The starting design is an 88-residue minibinder that lays the face of a β-sheet across a patch of loops and helices on its target, the cellobiose-specific IIB component of a PTS system from Erysipelotrichales.

Target sequence: MNILLVCACGASTSILVEAMKNALTESEADWFIEAKSIQEVKESVGKYDVILMAPQIRYQRKMLEEIAAPYDIRVLDIDSVAYGTCNGEKILNSVRSL

Starting design: GTVRVIIRFKGVEFDETLDLSRPFTETFKKDDQTLTVTMDEDKNLAVDFIDTKMAAFFIFRRGRFLKAAPAGEGVEELEAEFDLSNFQ

Co-folded model of the target and the binder:
Amino acid sequence: MNILLVCACGASTSILVEAMKNALTESEADWFIEAKSIQEVKESVGKYDVILMAPQIRYQRKMLEEIAAPYDIRVLDIDSVAYGTCNGEKILNSVRSL
Amino acid sequence: GTVRVIIRFKGVEFDETLDLSRPFTETFKKDDQTLTVTMDEDKNLAVDFIDTKMAAFFIFRRGRFLKAAPAGEGVEELEAEFDLSNFQ
């Protein structure tokens, strides 16, 4: 599973990526998680299986979905409470339930 | 318990009071703007505001401000007020 978090940018996102990695199980050991800004997504979108959209960029949902659509990649909202409290497990659960 | 959420942006105002007796998600729409207020079982409160060119969210945990992260065009014009005095 290749997971992309799309954010506005900043140090808070790296802390969340680490929290998600720490919540991975042994069966998920080969899962890849990274974060990129909205400007960086087009260049590499095809390598991901799912995109997680940070709350502060929700106004760009349609653009992100249009970028993802040719690759049949799902775009999911990150729960605002999980994002703000750095709850990596809760965010991973939305991917696990796909 | 209650919380009062006031958001003003580009001449539009939301002024909403929400009952905290149980978990909820409430959505309010005016013009091209959407305000969503969510409370979970642990009393984490998220206030999500979306406009056509900006978004903001505000997180409170057990009645205390934790985080705000606005992004987009005109974020300096966003006015947000929260009355948590009756949070219990």
């Amino acid at each position: 599973m290749n997971i992309l978090l799309v954010c506005a940018c900043g140090a808070s996102t790296s802390i969340l990526v680490e929290a998600m990695k720490n919540a991975l199980t042994e069966s998920e050991a080969d899962w890849f998680i990274e974060a990129k800004s909205i400007q960086e997504v087009k260049e590499s979108v095809g390598k991901y299986d799912v995109i997680l959209m940070a709350p502060q960029i929700r106004y760009q949902r349609k653009m992100l979905e249009e970028i993802a659509a040719p690759y049949d990649i799902r775009v999911l909202d990150i729960d605002s409470v999980a994002y703000g409290t750095c709850n990596g497990e809760k965010i991973l659960n939305s991917v696990r339930s796909l | 318990g209650t919380v009062r959420v006031i958001i003003r942006f580009k001449g539009v105002e939301f002024d909403e009071t929400l009952d905290l007796s149980r978990p909820f998600t409430e959505t309010f729409k005016k013009d091209d703007q959407t305000l969503t207020v969510t409370m979970d079982e642990d009393k984490n409160l998220a206030v999500d505001f979306i406009d056509t060119k900006m978004a903001a969210f505000f997180i409170f945990r057990r009645g205390r401000f934790l985080k705000a992260a606005p992004a987009g065009e005109g974020v300096e014009e966003l006015e947000a007020e929260f009355d948590l005095s009756n949070f219990q």

All structures here are computed, and the effect of each substitution is inferred from the predicted interface rather than measured.

On the binder's strand 5, Asn44 rests against target Val81, Asp48 forms a salt bridge with target Arg58 and a hydrogen bond to target Ser80, and Ile50 lies against target Arg58 and Tyr59. On strand 6, Ala55 meets target Gln56, Phe57 covers target Pro55, Gln56 and Tyr83, and Ile59 sits over target Ser80 and Gly84. Ala71, on strand 7, also contacts target Gln56. Each design makes one substitution in the parent sequence, meaning the best binder sequence so far.

The first design changes lysine 67 to isoleucine, and predicted binding is weaker. Lys67, on strand 7, only grazes target Ser12, Tyr83 and Gly84, yet with isoleucine there the binder can no longer be placed reliably on the target. Such light contacts do not explain the loss. The starting design remains the parent sequence.

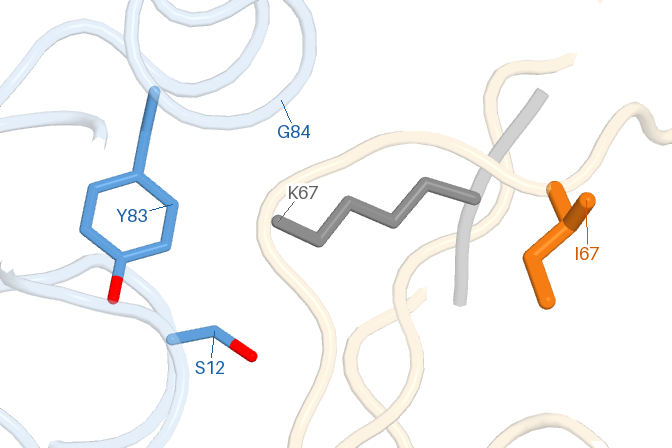
Lysine 67 to isoleucine, with the old side chain in gray, the new one in orange, and target Ser12, Tyr83 and Gly84 in blue. The close-ups each come from a single predicted structure, whose polar contacts are dashed; a bond that most other predictions lack is treated as absent in the text.

Changing aspartate 48 to glutamate is predicted to impair binding. The aspartate pairs with target Arg58 and hydrogen-bonds to target Ser80, whereas the glutamate design has no well-defined binding position. The charge is the same, so the extra methylene may carry the carboxylate past the spot where it can reach both partners. Asp48 stays.

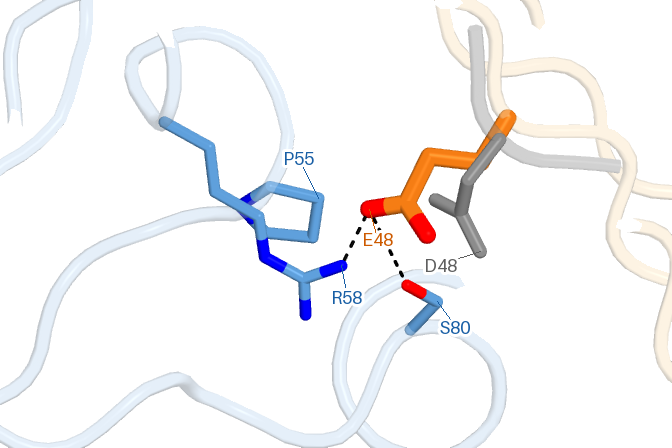
Aspartate 48 to glutamate, beside target Pro55, Arg58 and Ser80.

Alanine 55 to proline gives a poorer predicted binder and is set aside. The alanine lies against target Gln56, and with proline the arrangement of the complex becomes uncertain. Proline lacks a backbone amide hydrogen and restricts backbone angles, so it probably distorts strand 6 where it meets the target loop.

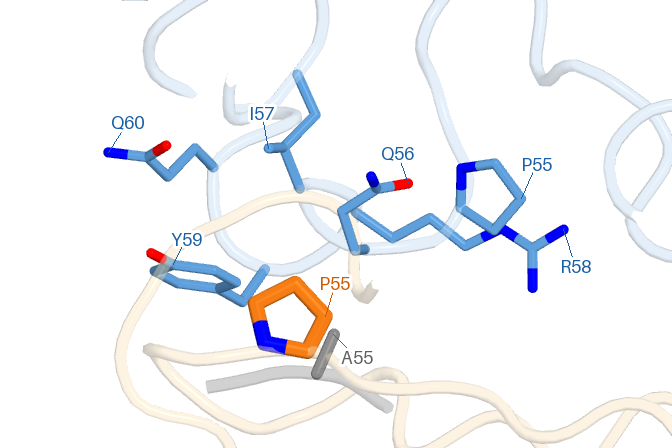
Alanine 55 to proline, overlaid on the parent's pose, with target Pro55 through Gln60.

With isoleucine 59 to phenylalanine, predicted affinity rises sharply. The isoleucine on strand 6 contacts target Ser80 and Gly84, while the ring lies farther along the helix, on target Gly84 and Thr85. Glycine has no side chain and leaves the helix backbone exposed, and a flat ring plausibly covers that surface better than a branched aliphatic group does. This design becomes the parent sequence.

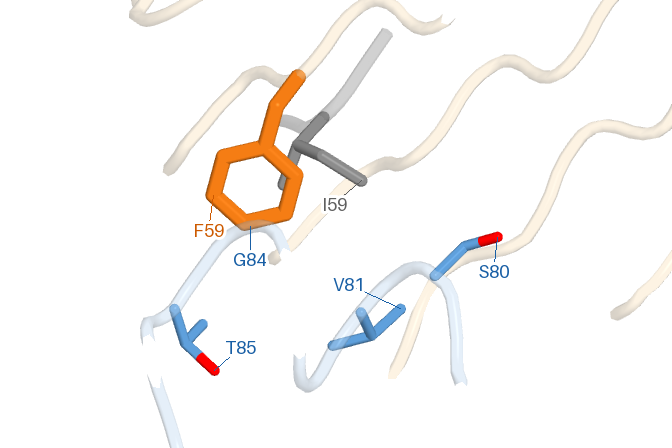
Isoleucine 59 to phenylalanine, with target Ser80, Val81, Gly84 and Thr85.

The next design changes lysine 53 to phenylalanine, and predicted binding is much weaker. In this binder loop, either side chain only brushes target Tyr59, so the new ring finds no real aromatic packing. Elsewhere, binder Ala46 gains contact with target Val81. The contacts do not account for so large a drop, and the lysine is kept.

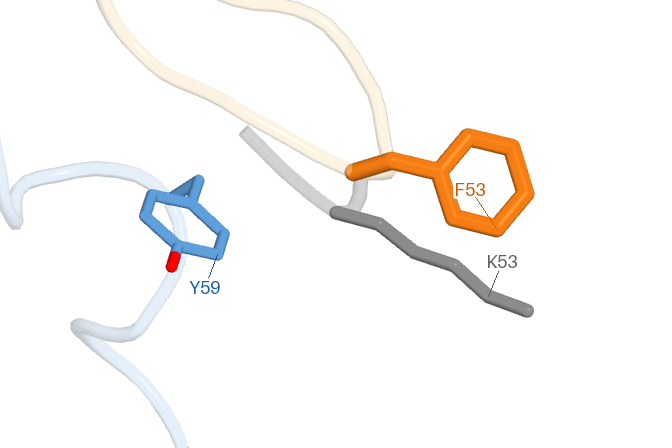
Lysine 53 to phenylalanine, near target Tyr59.

Alanine 46 to leucine is predicted to impair binding severely. In the parent sequence, this strand 5 methyl group sits against target Ser80, but the leucine design yields no dependable model of the complex. The sheet probably comes too close to the target helix here to admit a larger side chain, and Ala46 remains.

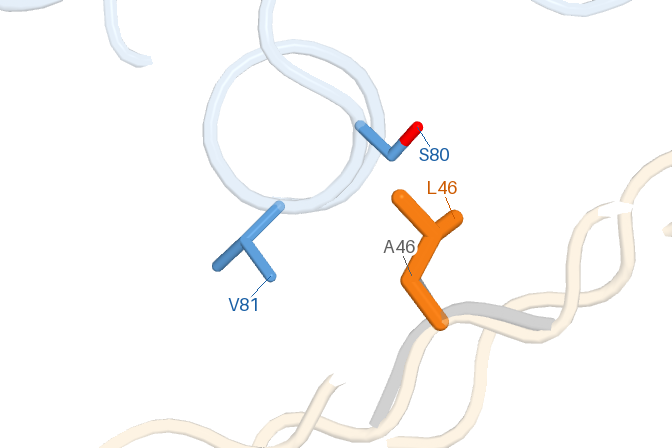
Alanine 46 to leucine, superimposed on the parent's pose, beside target Ser80 and Val81.

When the substitution is phenylalanine 57 to leucine, predicted affinity falls steeply. In the current parent sequence, the ring on strand 6 spans target Pro55, Ser80, Tyr83 and Gly84. Leucine holds on to target Pro55 and Tyr83 but loses Ser80 and Gly84. Hydrophobic character alone seems insufficient without the breadth to cover the surface from loop to helix. Phe57 is retained.

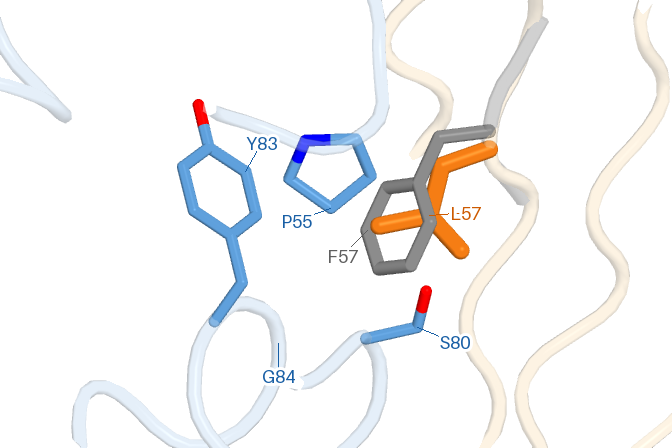
Phenylalanine 57 to leucine, among target Pro55, Ser80, Tyr83 and Gly84.

Alanine 69 to glutamate makes a better predicted binder. The alanine on strand 7 simply rests against target Gln56. Glutamate hydrogen-bonds to target Gln56 and Tyr83 and also lies against that tyrosine. Both an amide and a phenolic hydroxyl can donate hydrogen bonds to a carboxylate, which likely explains the gain. Glu69 joins Phe59 in the parent sequence.

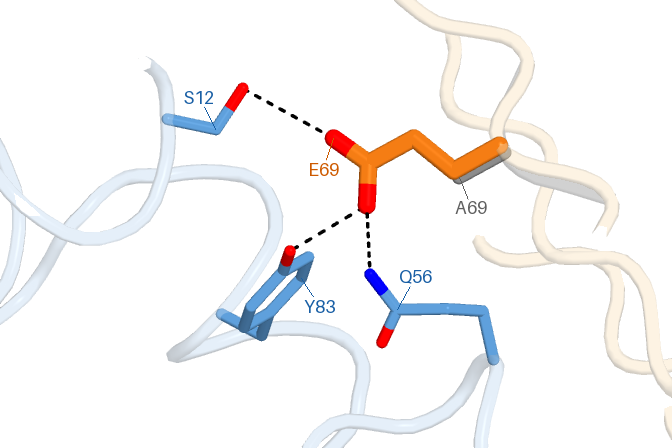
Alanine 69 to glutamate, with target Ser12, Gln56 and Tyr83.

With alanine 46 to phenylalanine, predicted binding is far weaker. Alanine fits against target Ser80, while the design carrying the ring has no reliable placement. Leucine behaves the same way at this position, which supports the inference that space is too tight for bulk, whether aliphatic or aromatic. The substitution is dropped.

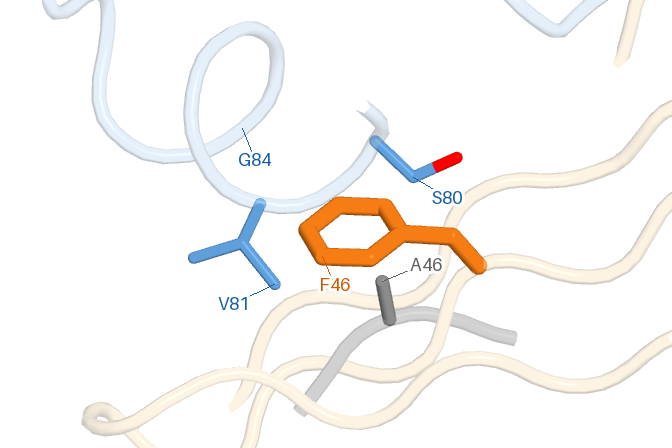
Alanine 46 to phenylalanine, laid onto the parent's pose, with target Ser80, Val81 and Gly84.

Changing aspartate 40 to glutamate produces a much poorer predicted binder. Asp40, on strand 4, leans on target Val81, and once it is lengthened the binder's position is uncertain. The longer side chain may be hard to accommodate, although this contact says little about why a conservative change costs so much. The aspartate stays.

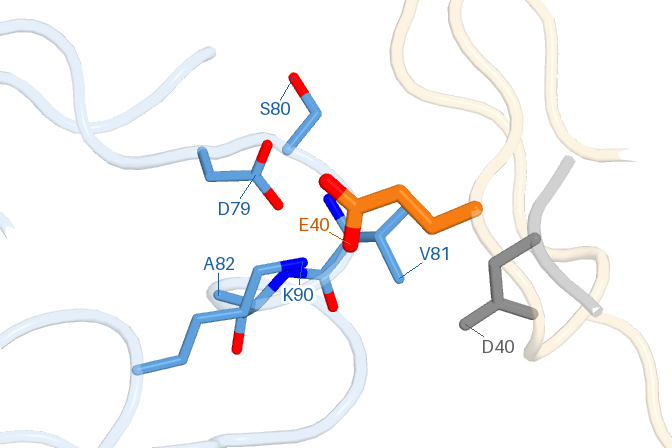
Aspartate 40 to glutamate, overlaid on the parent's pose, near target Asp79, Ser80, Val81, Ala82 and Lys90.

Alanine 55 to serine leaves predicted affinity essentially unchanged. The alanine now contacts target Gln56 and Tyr59. Serine still touches that tyrosine and adds hydrogen bonds to the backbone of target Gln56, Arg58 and Tyr59. A hydroxyl must give up bound water to enter an interface, so the new bonds may only repay that cost. The parent sequence keeps alanine.

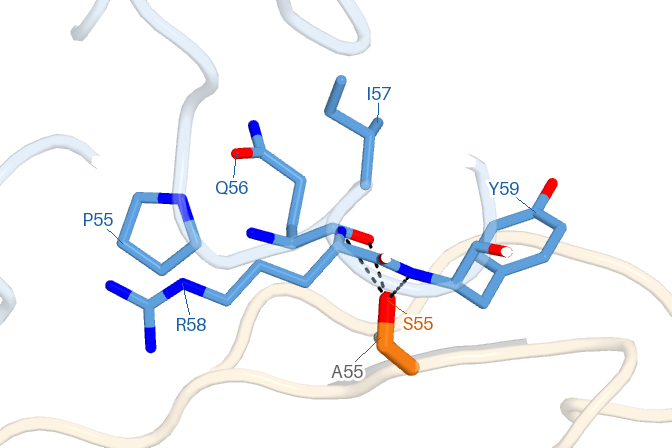
Alanine 55 to serine, beside target Pro55 through Tyr59.

For alanine 55 to valine, predicted affinity falls a long way, and the change is not kept. Valine touches target Gln56 and Tyr59 just as alanine does, but binder Ile50 loses contact with target Tyr59 and binder Glu69 loses its hydrogen bond to target Gln56. The branched side chain seems to wedge the surfaces apart. Together with proline and serine, this suggests that the position needs a small residue compatible with a regular strand.

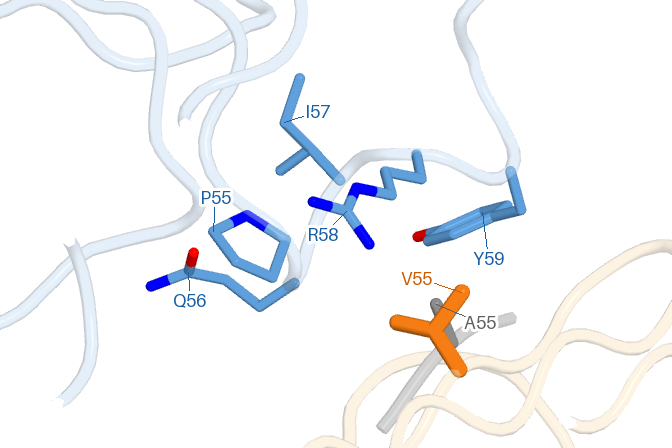
Alanine 55 to valine, with target Pro55, Gln56, Ile57, Arg58 and Tyr59.

Aspartate 48 to leucine is predicted to impair binding greatly. Leucine resembles aspartate in shape but can form neither the salt bridge to target Arg58 nor the hydrogen bond to target Ser80, and no trustworthy complex emerges. Since glutamate is also disfavored, the site appears to need both the negative charge and the short reach of Asp48, which is retained.

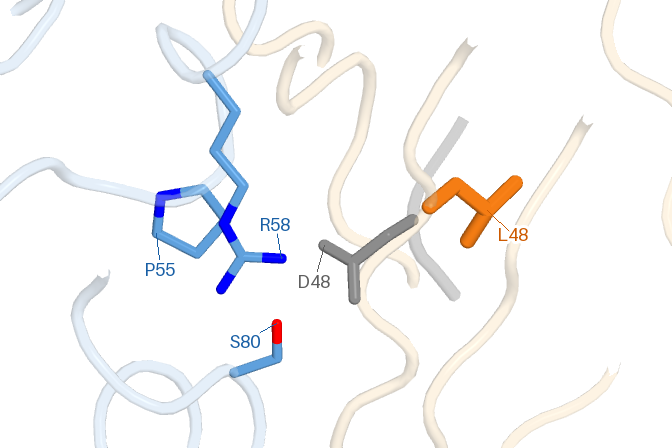
Aspartate 48 to leucine, placed on the parent's pose, with target Pro55, Arg58 and Ser80.

Another design changes phenylalanine 57 to proline, and predicted binding is far weaker. The ring that covers target Pro55, Ser80, Tyr83 and Gly84 is gone, and the binder has no clear seat on the target. Proline removes even more side-chain surface than leucine does and may also disrupt strand 6. Phenylalanine remains.

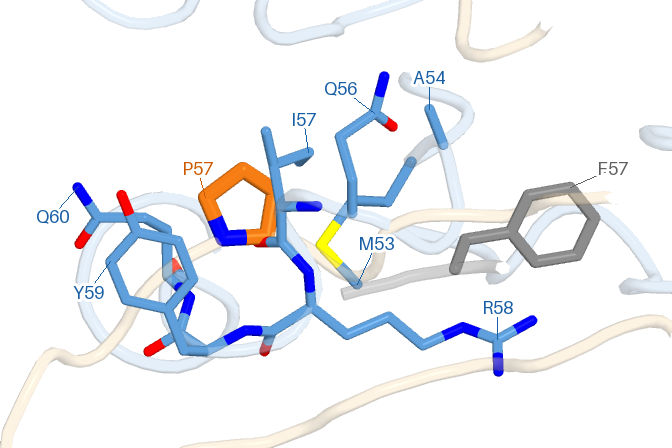
Phenylalanine 57 to proline, superimposed on the parent's pose, near target Met53, Ala54 and Gln56 through Gln60.

With lysine 43 to glycine, predicted binding is about the same. Neither residue makes a lasting contact with the target from this part of strand 5, which is probably why removing the side chain matters so little. The substitution is not carried forward.

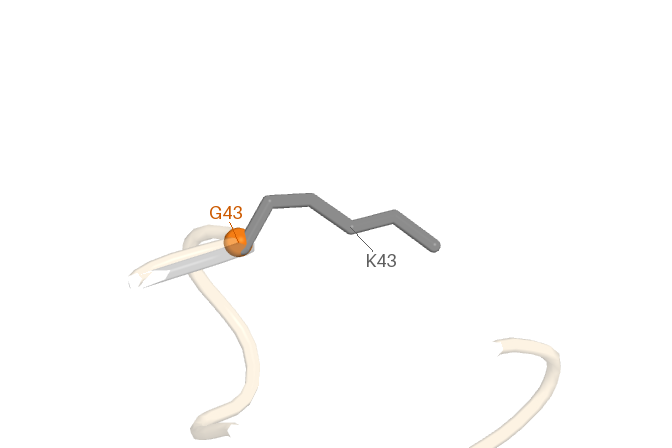
Lysine 43 to glycine, with no target residue near enough to be drawn.

Alanine 71 to histidine gives a far poorer predicted binder. The alanine on strand 7 tucks against target Gln56, whereas the histidine design cannot be positioned with any certainty. An imidazole ring may crowd that glutamine, which is also a hydrogen-bond partner of binder Glu69. Ala71 is kept.

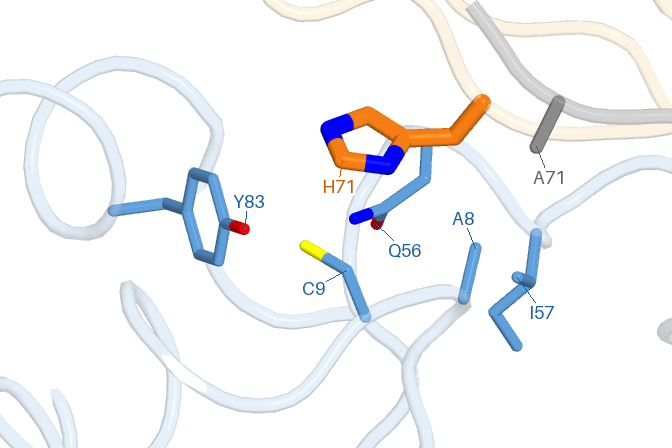
Alanine 71 to histidine, laid onto the parent's pose, with target Ala8, Cys9, Gln56, Ile57 and Tyr83.

On changing isoleucine 50 to glutamate, predicted affinity falls sharply. The isoleucine on strand 5 lies against target Arg58 and Tyr59, and with glutamate the binding mode is unresolved. Although a nearby arginine might seem to invite an acid, this position probably supplies nonpolar cover for the arginine's stem and the tyrosine's ring. A carboxylate could also repel binder Asp48. The isoleucine stays.

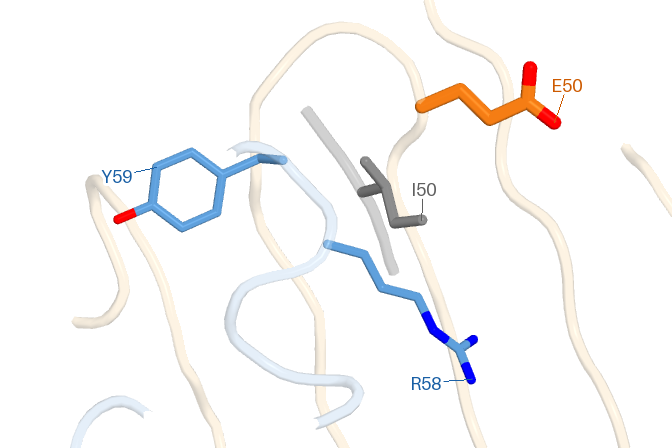
Isoleucine 50 to glutamate, overlaid on the parent's pose, beside target Arg58 and Tyr59.

The best design of the series combines isoleucine 59 to phenylalanine with alanine 69 to glutamate. Its predicted binding is much stronger than that of the starting design, and its interface is modelled with confidence.

Final sequence: GTVRVIIRFKGVEFDETLDLSRPFTETFKKDDQTLTVTMDEDKNLAVDFIDTKMAAFFFFRRGRFLKAEPAGEGVEELEAEFDLSNFQ

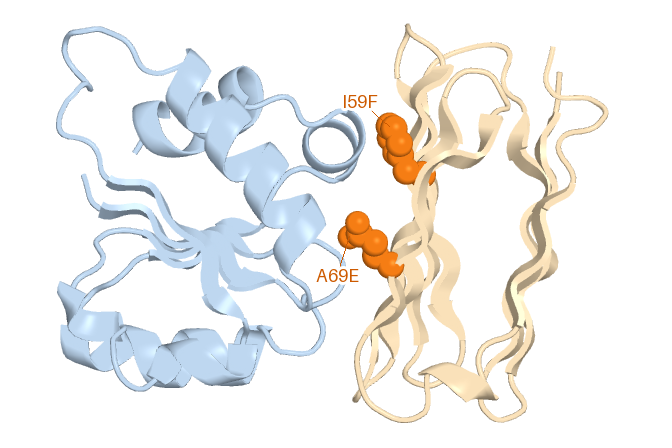
The whole final complex, with the target in pale blue, the binder in pale orange, and the side chains that differ from the start as orange spheres.

Against this target, the predictions favor a sheet that presents aromatic rings to the helical surface around target Gly84. Binder Phe57 reaches from target Pro55 to Ser80, Tyr83 and Gly84, and binder Phe59 continues over target Gly84 and Thr85. The aliphatic residues compared at these positions give much weaker predicted binding. Binder Ile50 adds nonpolar contact with target Arg58 and Tyr59, while binder Thr38, Asp40 and Asn44 gather around target Val81.

The predictions also favor acids whose length matches their partners: a short aspartate at binder position 48 for target Arg58 and Ser80, and a glutamate at binder position 69 for target Gln56 and Tyr83. Binder positions 46, 55 and 71 do best when small, with alanine at each and serine tolerated at 55. The changes to avoid in the binder are bulk at those close approaches, proline at 55 or 57, lengthening Asp40 or Asp48, removing the charge at 48, and placing an acid at 50. The hydrophobic replacements tried for binder Lys53 and Lys67 are disfavored too, even though those lysines lie at the fringe of the interface.